Side-chain swaps in a minibinder against purine nucleoside phosphorylase

The standout residue of this site on purine nucleoside phosphorylase is a loop tyrosine, which the starting 79-residue minibinder meets with both packing and hydrogen bonds. Every structure and outcome here is computed, and nothing has been measured.

Target sequence: MQQESDGSTTSSRGSHSGIERDTKTVREPTVTAGMFIEAPELSSHAGVRHAFFTRVGGVSEGIYATLNGGLGSQDVPERVAENRTRMCAQLGLAPDRLVSLYQVHSAAVVTVEAPFPAADRPKADAMVTRVPGLALGIATADCGPILFADPENGVVGAAHAGWKGALTGVIEATVRAMEALGAHRRQIVAVLGPTIGQASYEVGSDFIARFRAEAPGMERFLGPGAREGHAQFDLPGFILARLGEAEIGEAAMLGLCTYADPERFYSYRRTTHRGETDYGRLISAIALTP

Starting binder: DLDFLEDSEEMKELFKKVAKDMEDDGYSPNESPSEEFKKMVLKHAKKHGLDVEELEKYLSNPENFERIRRLFLKIFDEF

Predicted starting complex, target first:
Amino acid sequence: MQQESDGSTTSSRGSHSGIERDTKTVREPTVTAGMFIEAPELSSHAGVRHAFFTRVGGVSEGIYATLNGGLGSQDVPERVAENRTRMCAQLGLAPDRLVSLYQVHSAAVVTVEAPFPAADRPKADAMVTRVPGLALGIATADCGPILFADPENGVVGAAHAGWKGALTGVIEATVRAMEALGAHRRQIVAVLGPTIGQASYEVGSDFIARFRAEAPGMERFLGPGAREGHAQFDLPGFILARLGEAEIGEAAMLGLCTYADPERFYSYRRTTHRGETDYGRLISAIALTP
Amino acid sequence: DLDFLEDSEEMKELFKKVAKDMEDDGYSPNESPSEEFKKMVLKHAKKHGLDVEELEKYLSNPENFERIRRLFLKIFDEF
Repeated sequence: MQQESDGSTTSSRGSHSGIERDTKTVREPTVTAGMFIEAPELSSHAGVRHAFFTRVGGVSEGIYATLNGGLGSQDVPERVAENRTRMCAQLGLAPDRLVSLYQVHSAAVVTVEAPFPAADRPKADAMVTRVPGLALGIATADCGPILFADPENGVVGAAHAGWKGALTGVIEATVRAMEALGAHRRQIVAVLGPTIGQASYEVGSDFIARFRAEAPGMERFLGPGAREGHAQFDLPGFILARLGEAEIGEAAMLGLCTYADPERFYSYRRTTHRGETDYGRLISAIALTP
Repeated sequence: DLDFLEDSEEMKELFKKVAKDMEDDGYSPNESPSEEFKKMVLKHAKKHGLDVEELEKYLSNPENFERIRRLFLKIFDEF
């Protein structure tokens, strides 16, 4: 079904006046090279729309330049709202159709049946839905964003996986929540988006001790460090192993490092190395097509 | 002392404990506004023997706030 503008869509006020914004009308996408990355494992399905958005193609400035989607950042809120509107336009959705969480590195999962305002973001680290035209957004800047789909049964999910969420079961919890909505585990496709790579993820003795204590038998993800008492943690490998343990139909990763590619990605680790006081957030989003 | 936050390894260890308590209380530096950061620091500082009134006064200076924010970002990066 083609939705062309009728007279009501001409009232859009995308300016940064601060008085009122039209959140109900789908905007035309801004054409910007490099704004997002698609995974063929998901884009091959006509009933699913997704994007791993980069930092390119927005209106933010300075340390947030340019496509900051982080509702919890210290960026100018009107710029974040415009950036998220552009993301929605790319997905063919009105701005109020992109939902986000207050992410706390847990294994908690929310089933989303309708959009909710930014002020009411649940404390959780994954979302699932069977509602068409509702984009599930995961914010990251080094942690692993995972997009899930069962296209045949019309269920999508998205998860935020740091090492602790992956260890404590956010992936398995997401898959179980998708099954509760009618997904079949063996038909689920999952793709891990841009994540801090092992070569960029030095961890110290406190992390190593915690990981050994809490993830016994998983020491293979701690690679040799350059300094005494340090290791290089393979977060993408750890997440991919946890996806394999969930026994879904397909698991893949983009294999892109957030730290190593500052032109495309924000990175928490890089922010701390630069002595900055905040950072932008990448958005990875998935929706069932309306 | 107005410079108490730079003075010792003891003070750095106290802030590491404050940061751990903030994480356990559900604080996320990735998703929290700066005012929530200040609130969480003050909430958990008293338990560790920090003078909350003096810390609040210290944090009301924007340069001091930025220094503490950067310190906590580094601490959370180690978690």

That tyrosine is the target's Tyr102. The binder's loop after helix 1 lies against it, while helix 4 runs along the target's Tyr268 and Thr277. Each variant is built on, and compared with, the best design so far, called the baseline. Swaps are always in the binder.

1. Glu36Leu+Phe65Tyr+Phe79Asp: affinity probably sinks far below the baseline. In the starting model, Glu36 on helix 2 hydrogen-bonds to the target's Tyr102, Phe65 on helix 4 has no consistent partner, and the terminal Phe79 bonds through its backbone to the target's Trp163 and Arg210. Leucine cannot keep the first bond, and aspartate replaces a ring with a charge. The variant finds no reliable placement, so the blame cannot be divided.

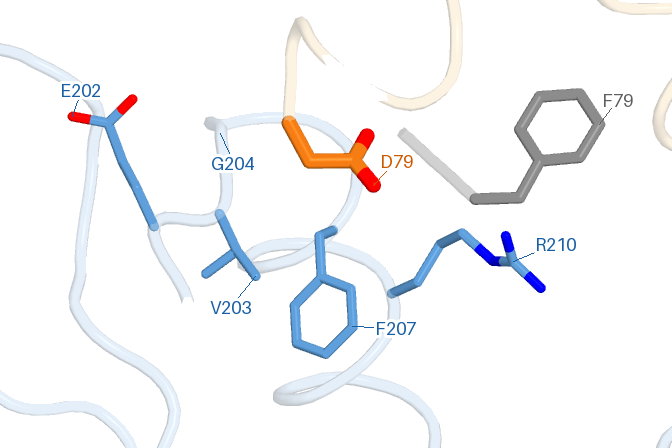
Phe79Asp laid onto the earlier pose near the target's Phe207 and Arg210, with the old side chain gray, the new one orange and target residues blue. In every panel, a dashed line is a polar contact in that particular model; the text goes by what most predictions agree on, which may be fewer bonds.

2. Think of Glu31Asp as a predicted downgrade to binding. Glu31, in the loop, packs against the target's Tyr102 and Gln103 and forms a salt bridge with Arg121. Aspartate keeps the bridge and the Tyr102 contact, but trades the Gln103 packing for a backbone hydrogen bond. Being one carbon shorter, it may fill this spot less well.

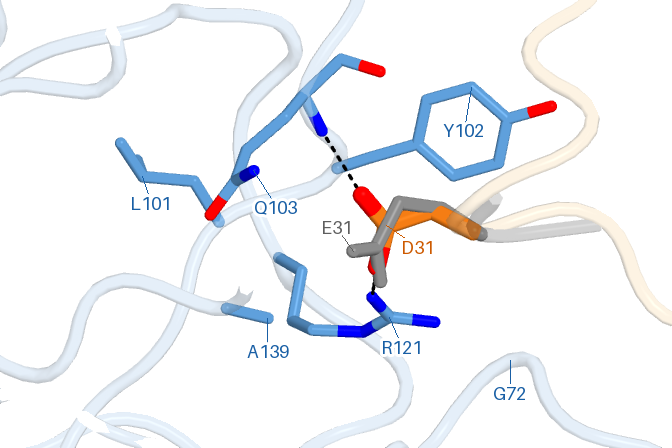
Glu31Asp with the target's Tyr102, Gln103 and Arg121.

3. Pro29Lys+Leu73Val+Asp77Ser is likely to bind far less avidly than the baseline. Pro29 in the loop and Leu73 and Asp77 on helix 4 all rest against the target's Tyr268, and Asp77 also pairs with Arg269. The swaps loosen the loop, shorten a hydrophobic side chain and remove an acid. Any of these might explain why the model no longer settles on a binding mode.

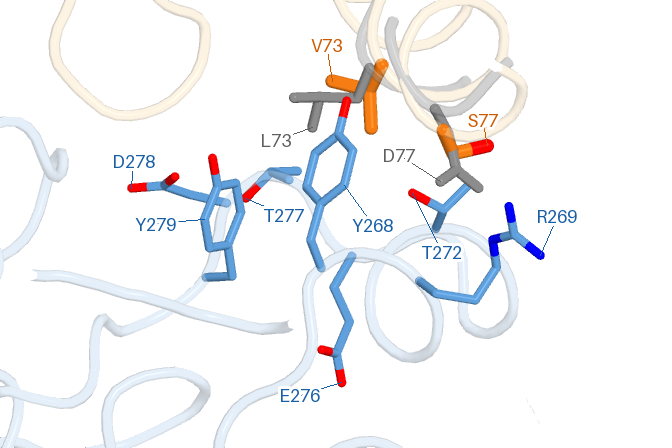
Asp77Ser and Leu73Val by the target's Tyr268, Arg269 and Thr277.

4. Modelling Phe65Tyr suggests roughly unchanged binding. The added hydroxyl gives this helix 4 position a hydrogen bond to the target's Gln74, and the binder's Glu31 gains one to the Gln103 backbone. Such bonds may do little more than replace bonds to water. The swap is not kept, but it is tolerated alone, which points toward the other swaps in variant 1.

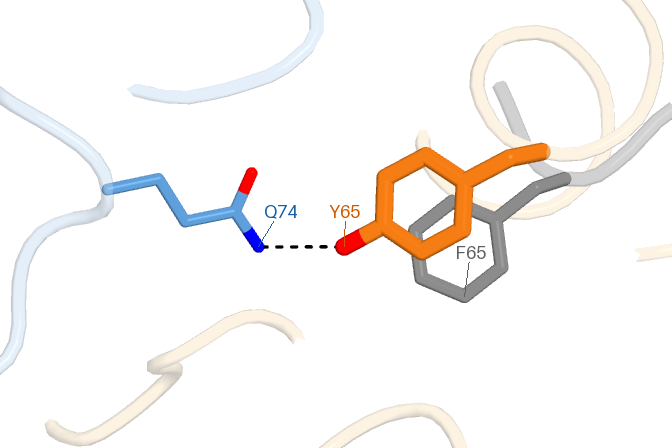
Phe65Tyr beside the target's Gln74.

5. Under Phe76Ile, predicted affinity drops sharply. Phe76 on helix 4 only grazes the target's Tyr268, yet isoleucine leaves the complex without a dependable pose. So light a contact does not explain that. Perhaps the ring supports the binder's own fold, or the beta-branched replacement disturbs the helix.

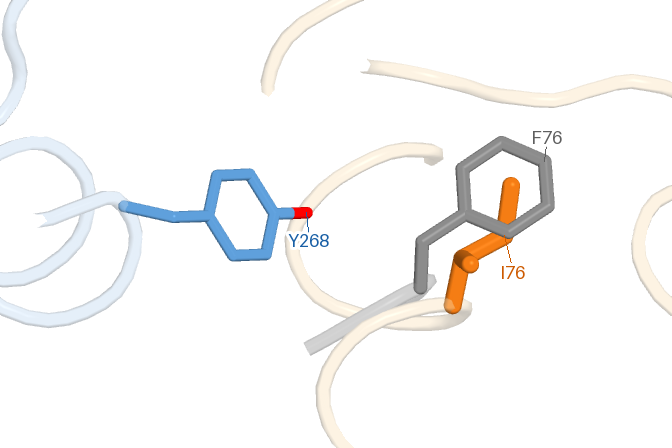
Phe76Ile near the target's Tyr268.

6. Ser34Asn is predicted to outperform the baseline. Ser34 on helix 2 packs against the target's Gln74 and hydrogen-bonds to it. Asparagine keeps the packing, with the bond now made through its backbone, and a modestly larger polar group may fit better here. The binder's Glu31 also gains its bond to the Gln103 backbone, though that brought no benefit in variant 4. Ser34Asn joins the baseline.

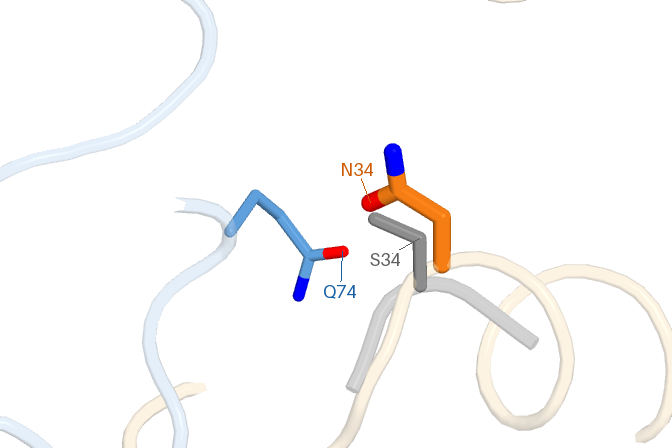
Ser34Asn against the target's Gln74.

7. Glu31Leu+Arg69Lys+Leu73Ile probably falls well below the baseline in affinity. Leucine at 31 cannot pair with the target's Arg121. On helix 4, lysine keeps the charge of Arg69 but has fewer hydrogen-bond donors for the Thr277 and Asp278 patch, and isoleucine reshapes the side chain lying on Tyr268. No convincing complex emerges, and the losing swap or swaps cannot be singled out.

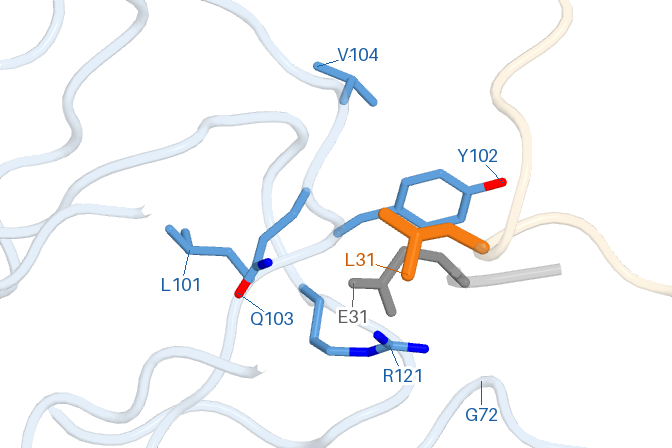
Glu31Leu among the target's Tyr102, Gln103 and Arg121.

8. Glu31Asp, now alongside Asn34, again counts as a downgrade to modelled binding. Aspartate holds on to the target's Arg121 but leaves Tyr102 and Gln103, bonding to the Gly72 backbone instead. The binder's Arg69 also loses its bond to the Thr277 backbone. Apparently the right charge is not enough when the packing goes.

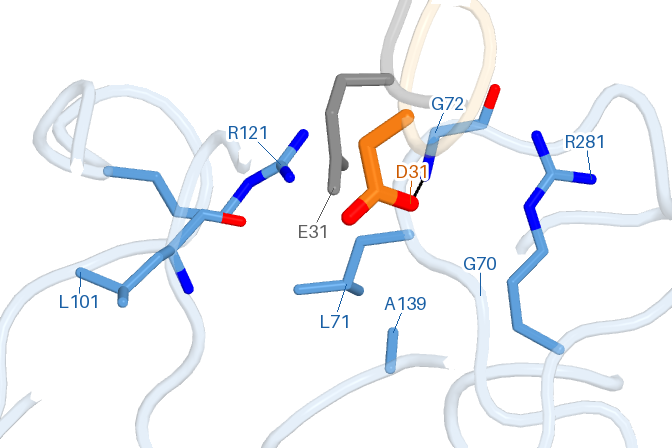
Glu31Asp with the target's Gly72 and Arg121.

9. Glu23Met+Glu31Phe+Phe79Leu is expected to bind much more weakly than the baseline. Glu23 on helix 1 pairs with the target's Lys164, and Glu31 with Arg121, and neither hydrophobic replacement can do so. The terminal residue, whose backbone bonds to Trp163, also loses its ring. Lost charge pairing is a plausible cause, but the predicted placement is too uncertain to tell.

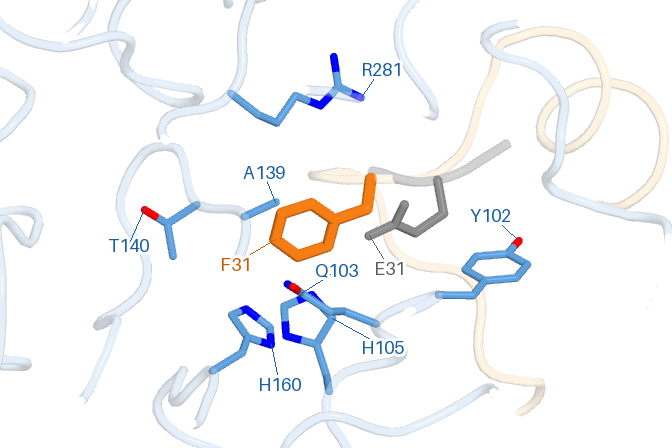
Glu31Phe near the target's Tyr102, Gln103 and Arg281.

10. The calculation for Glu31Asp+Pro33Asn+Glu66Ala suggests better binding. This time Asp31 packs against the target's Tyr102 and Arg121 while keeping both the salt bridge and the bond to the Gln103 backbone. Asn33 in the loop brushes Gly72 as well as Gln74. On helix 4, Ala66 gives up most of the glutamate's contact with Thr277, and Arg69 loses its bond there.

   Aspartate alone lost ground twice, so context seems to matter. Removing the proline may let the loop seat a shorter acid, or removing Glu66 may ease repulsion from the target's Glu276 and Asp278. Neither idea is tested separately, and all three swaps are carried forward.

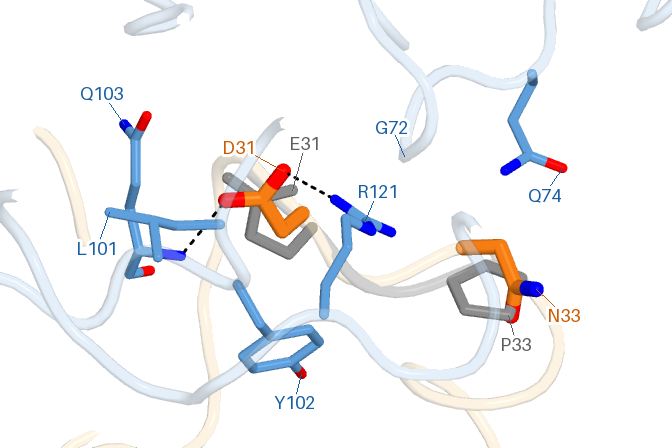
Glu31Asp and Pro33Asn with the target's Gln74, Tyr102 and Arg121.

11. With Leu73Lys, computed affinity goes down steeply. Lysine keeps the leucine's packing on the target's Tyr268 and Thr277, reaches Tyr279, and adds hydrogen bonds to Thr271, Thr272 and the Tyr268 backbone. Meanwhile the binder's Asp77 loses its bond to Thr272, and Arg70 comes off Glu276. The extra contacts probably fail to repay the cost of burying a charge where a hydrophobic group sat.

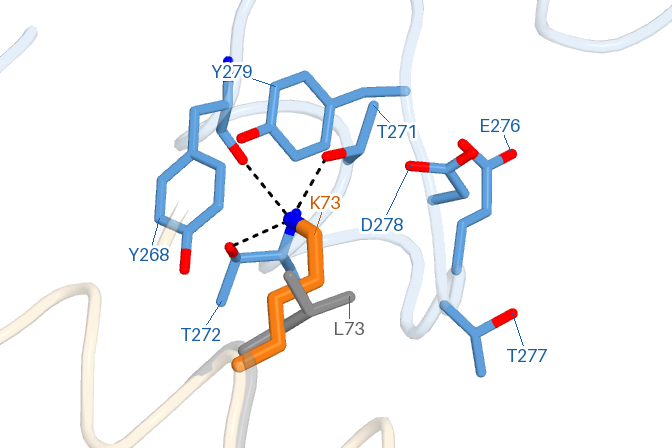
Leu73Lys among the target's Tyr268, Thr271, Thr272 and Tyr279.

12. Asp77Trp underperforms the baseline in the prediction. Tryptophan stays against the target's Tyr268 and Arg269 and extends to Asp142, Ile196 and Tyr201. However, it forfeits the salt bridge to Arg269 and the hydrogen bond to Thr272, which appear to be worth more than the added surface.

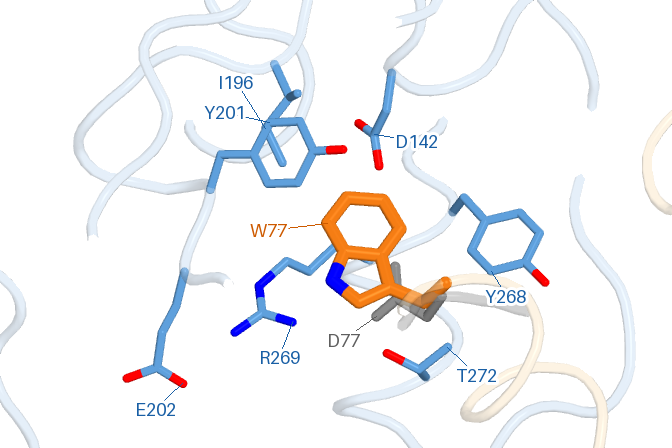
Asp77Trp with the target's Ile196, Tyr201, Tyr268 and Arg269.

13. Gly26Asp probably stays level with the baseline in affinity. Before and after, this loop position only skims the target's Tyr102, Val104 and Lys123. The new acid forms no salt bridge with the lysine, which fits the lack of change, and the glycine stays.

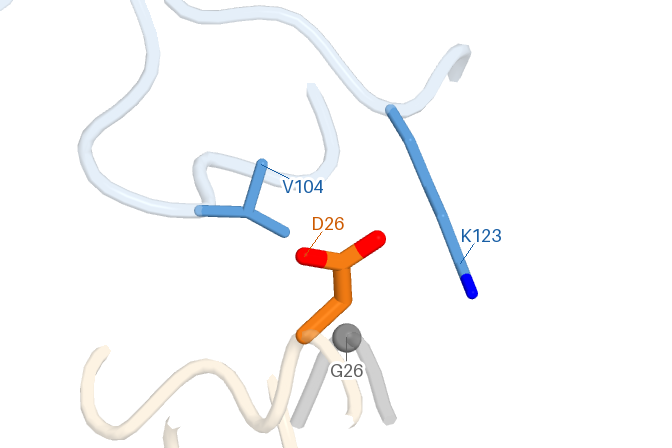
Gly26Asp near the target's Val104 and Lys123.

14. Consider Arg69His a large predicted downgrade. Arginine packs against the target's Thr277, whereas histidine hydrogen-bonds to its backbone. Elsewhere, the binder's Pro29 gains packing on Tyr268 and Asn30 trades a bond to Tyr279 for one to Arg281, while Glu23 loses Lys164 and Phe79 loses Trp163. A shorter, mostly neutral side chain may suit this acidic stretch poorly and unsettle the wider interface.

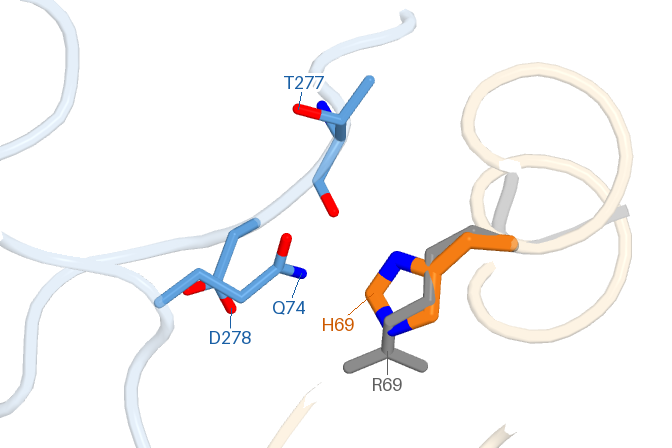
Arg69His by the target's Thr277 and Asp278.

15. Asn34Phe is likely to bind much less tightly than the baseline. Phenylalanine still lies against the target's Gln74, but the binder shifts and its Arg70 pulls away from Glu276 and Thr277. Since asparagine improved on serine here, the position seems to welcome a little more size but not a bulky nonpolar ring.

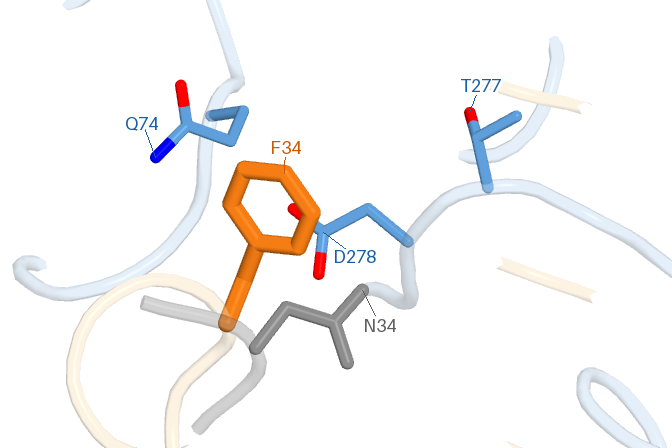
Asn34Phe, with the old binder laid onto the new pose, near the target's Gln74, Thr277 and Asp278.

16. Modelling Phe79Glu points to poorer binding. An acid near the target's Arg210 sounds attractive, but no salt bridge forms. The backbone bonds to Trp163 and Arg210 vanish, leaving glancing contact with Trp163 and Phe207. The binder's Asn30 gains a bond to Arg281, but Lys16 and Glu23 lose their salt bridges and Arg70 leaves Glu276. The ring may have held the chain end in place, which would also fit the other variants that replace it.

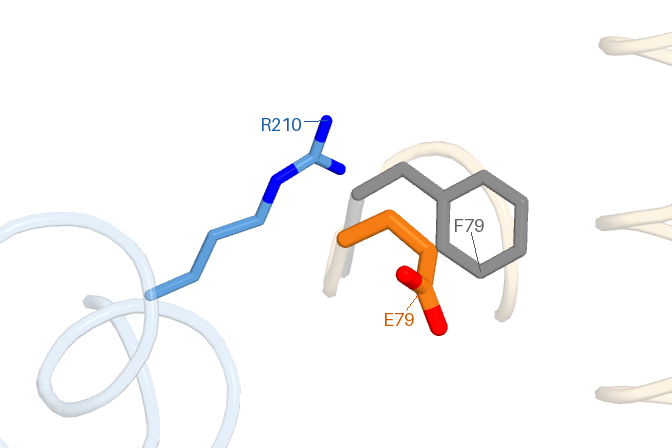
Phe79Glu beside the target's Arg210.

The best design overall is variant 10, carrying Glu31Asp+Pro33Asn+Ser34Asn+Glu66Ala. It is predicted to bind far better than the starting design, with a confidently modelled interface.

Final binder: DLDFLEDSEEMKELFKKVAKDMEDDGYSPNDSNNEEFKKMVLKHAKKHGLDVEELEKYLSNPENFARIRRLFLKIFDEF

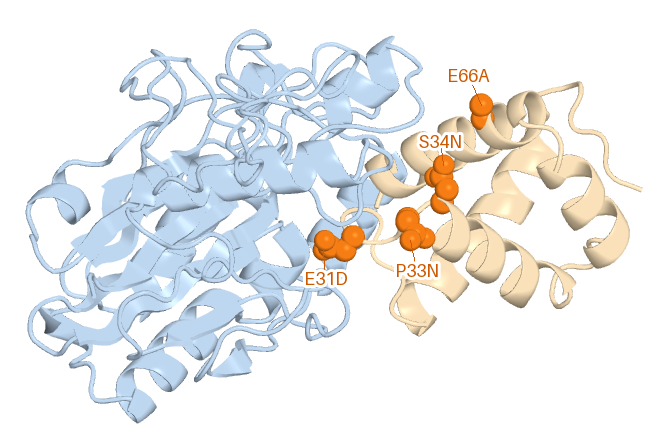
The final complex, with the target pale blue, the binder pale orange and the side chains that differ from the start as orange spheres.

So what does this target want? In the binder's loop, the predictions favor an acid at 31 that pairs with the target's Arg121 while staying against Tyr102. Glutamate does better unless aspartate comes with Asn33 and Ala66. Around it, the binder's Ser28, Asn30 and Ser32 hydrogen-bond to the target's Gln103, Tyr279 and Tyr102 respectively, and position 34 does best with asparagine against Gln74.

On helix 4, the models favor arginine at 69 against the target's Thr277, hydrophobic leucine at 73 on Tyr268, and aspartate at 77 for Arg269 and Thr272. They also favor phenylalanine at 76 and 79, despite little side-chain contact. The binder's Arg70 adds packing, and Lys16 and Glu23 pair with the target's Asp206 and Lys164, though none of these is varied alone. Positions 26 and 65 tolerate the swaps tried.

The predictions argue against a positive charge at 73, an acid at 79, large rings at 34 or 77, and shortening 69 to histidine. Extra contacts are no guide when they displace the ones already there.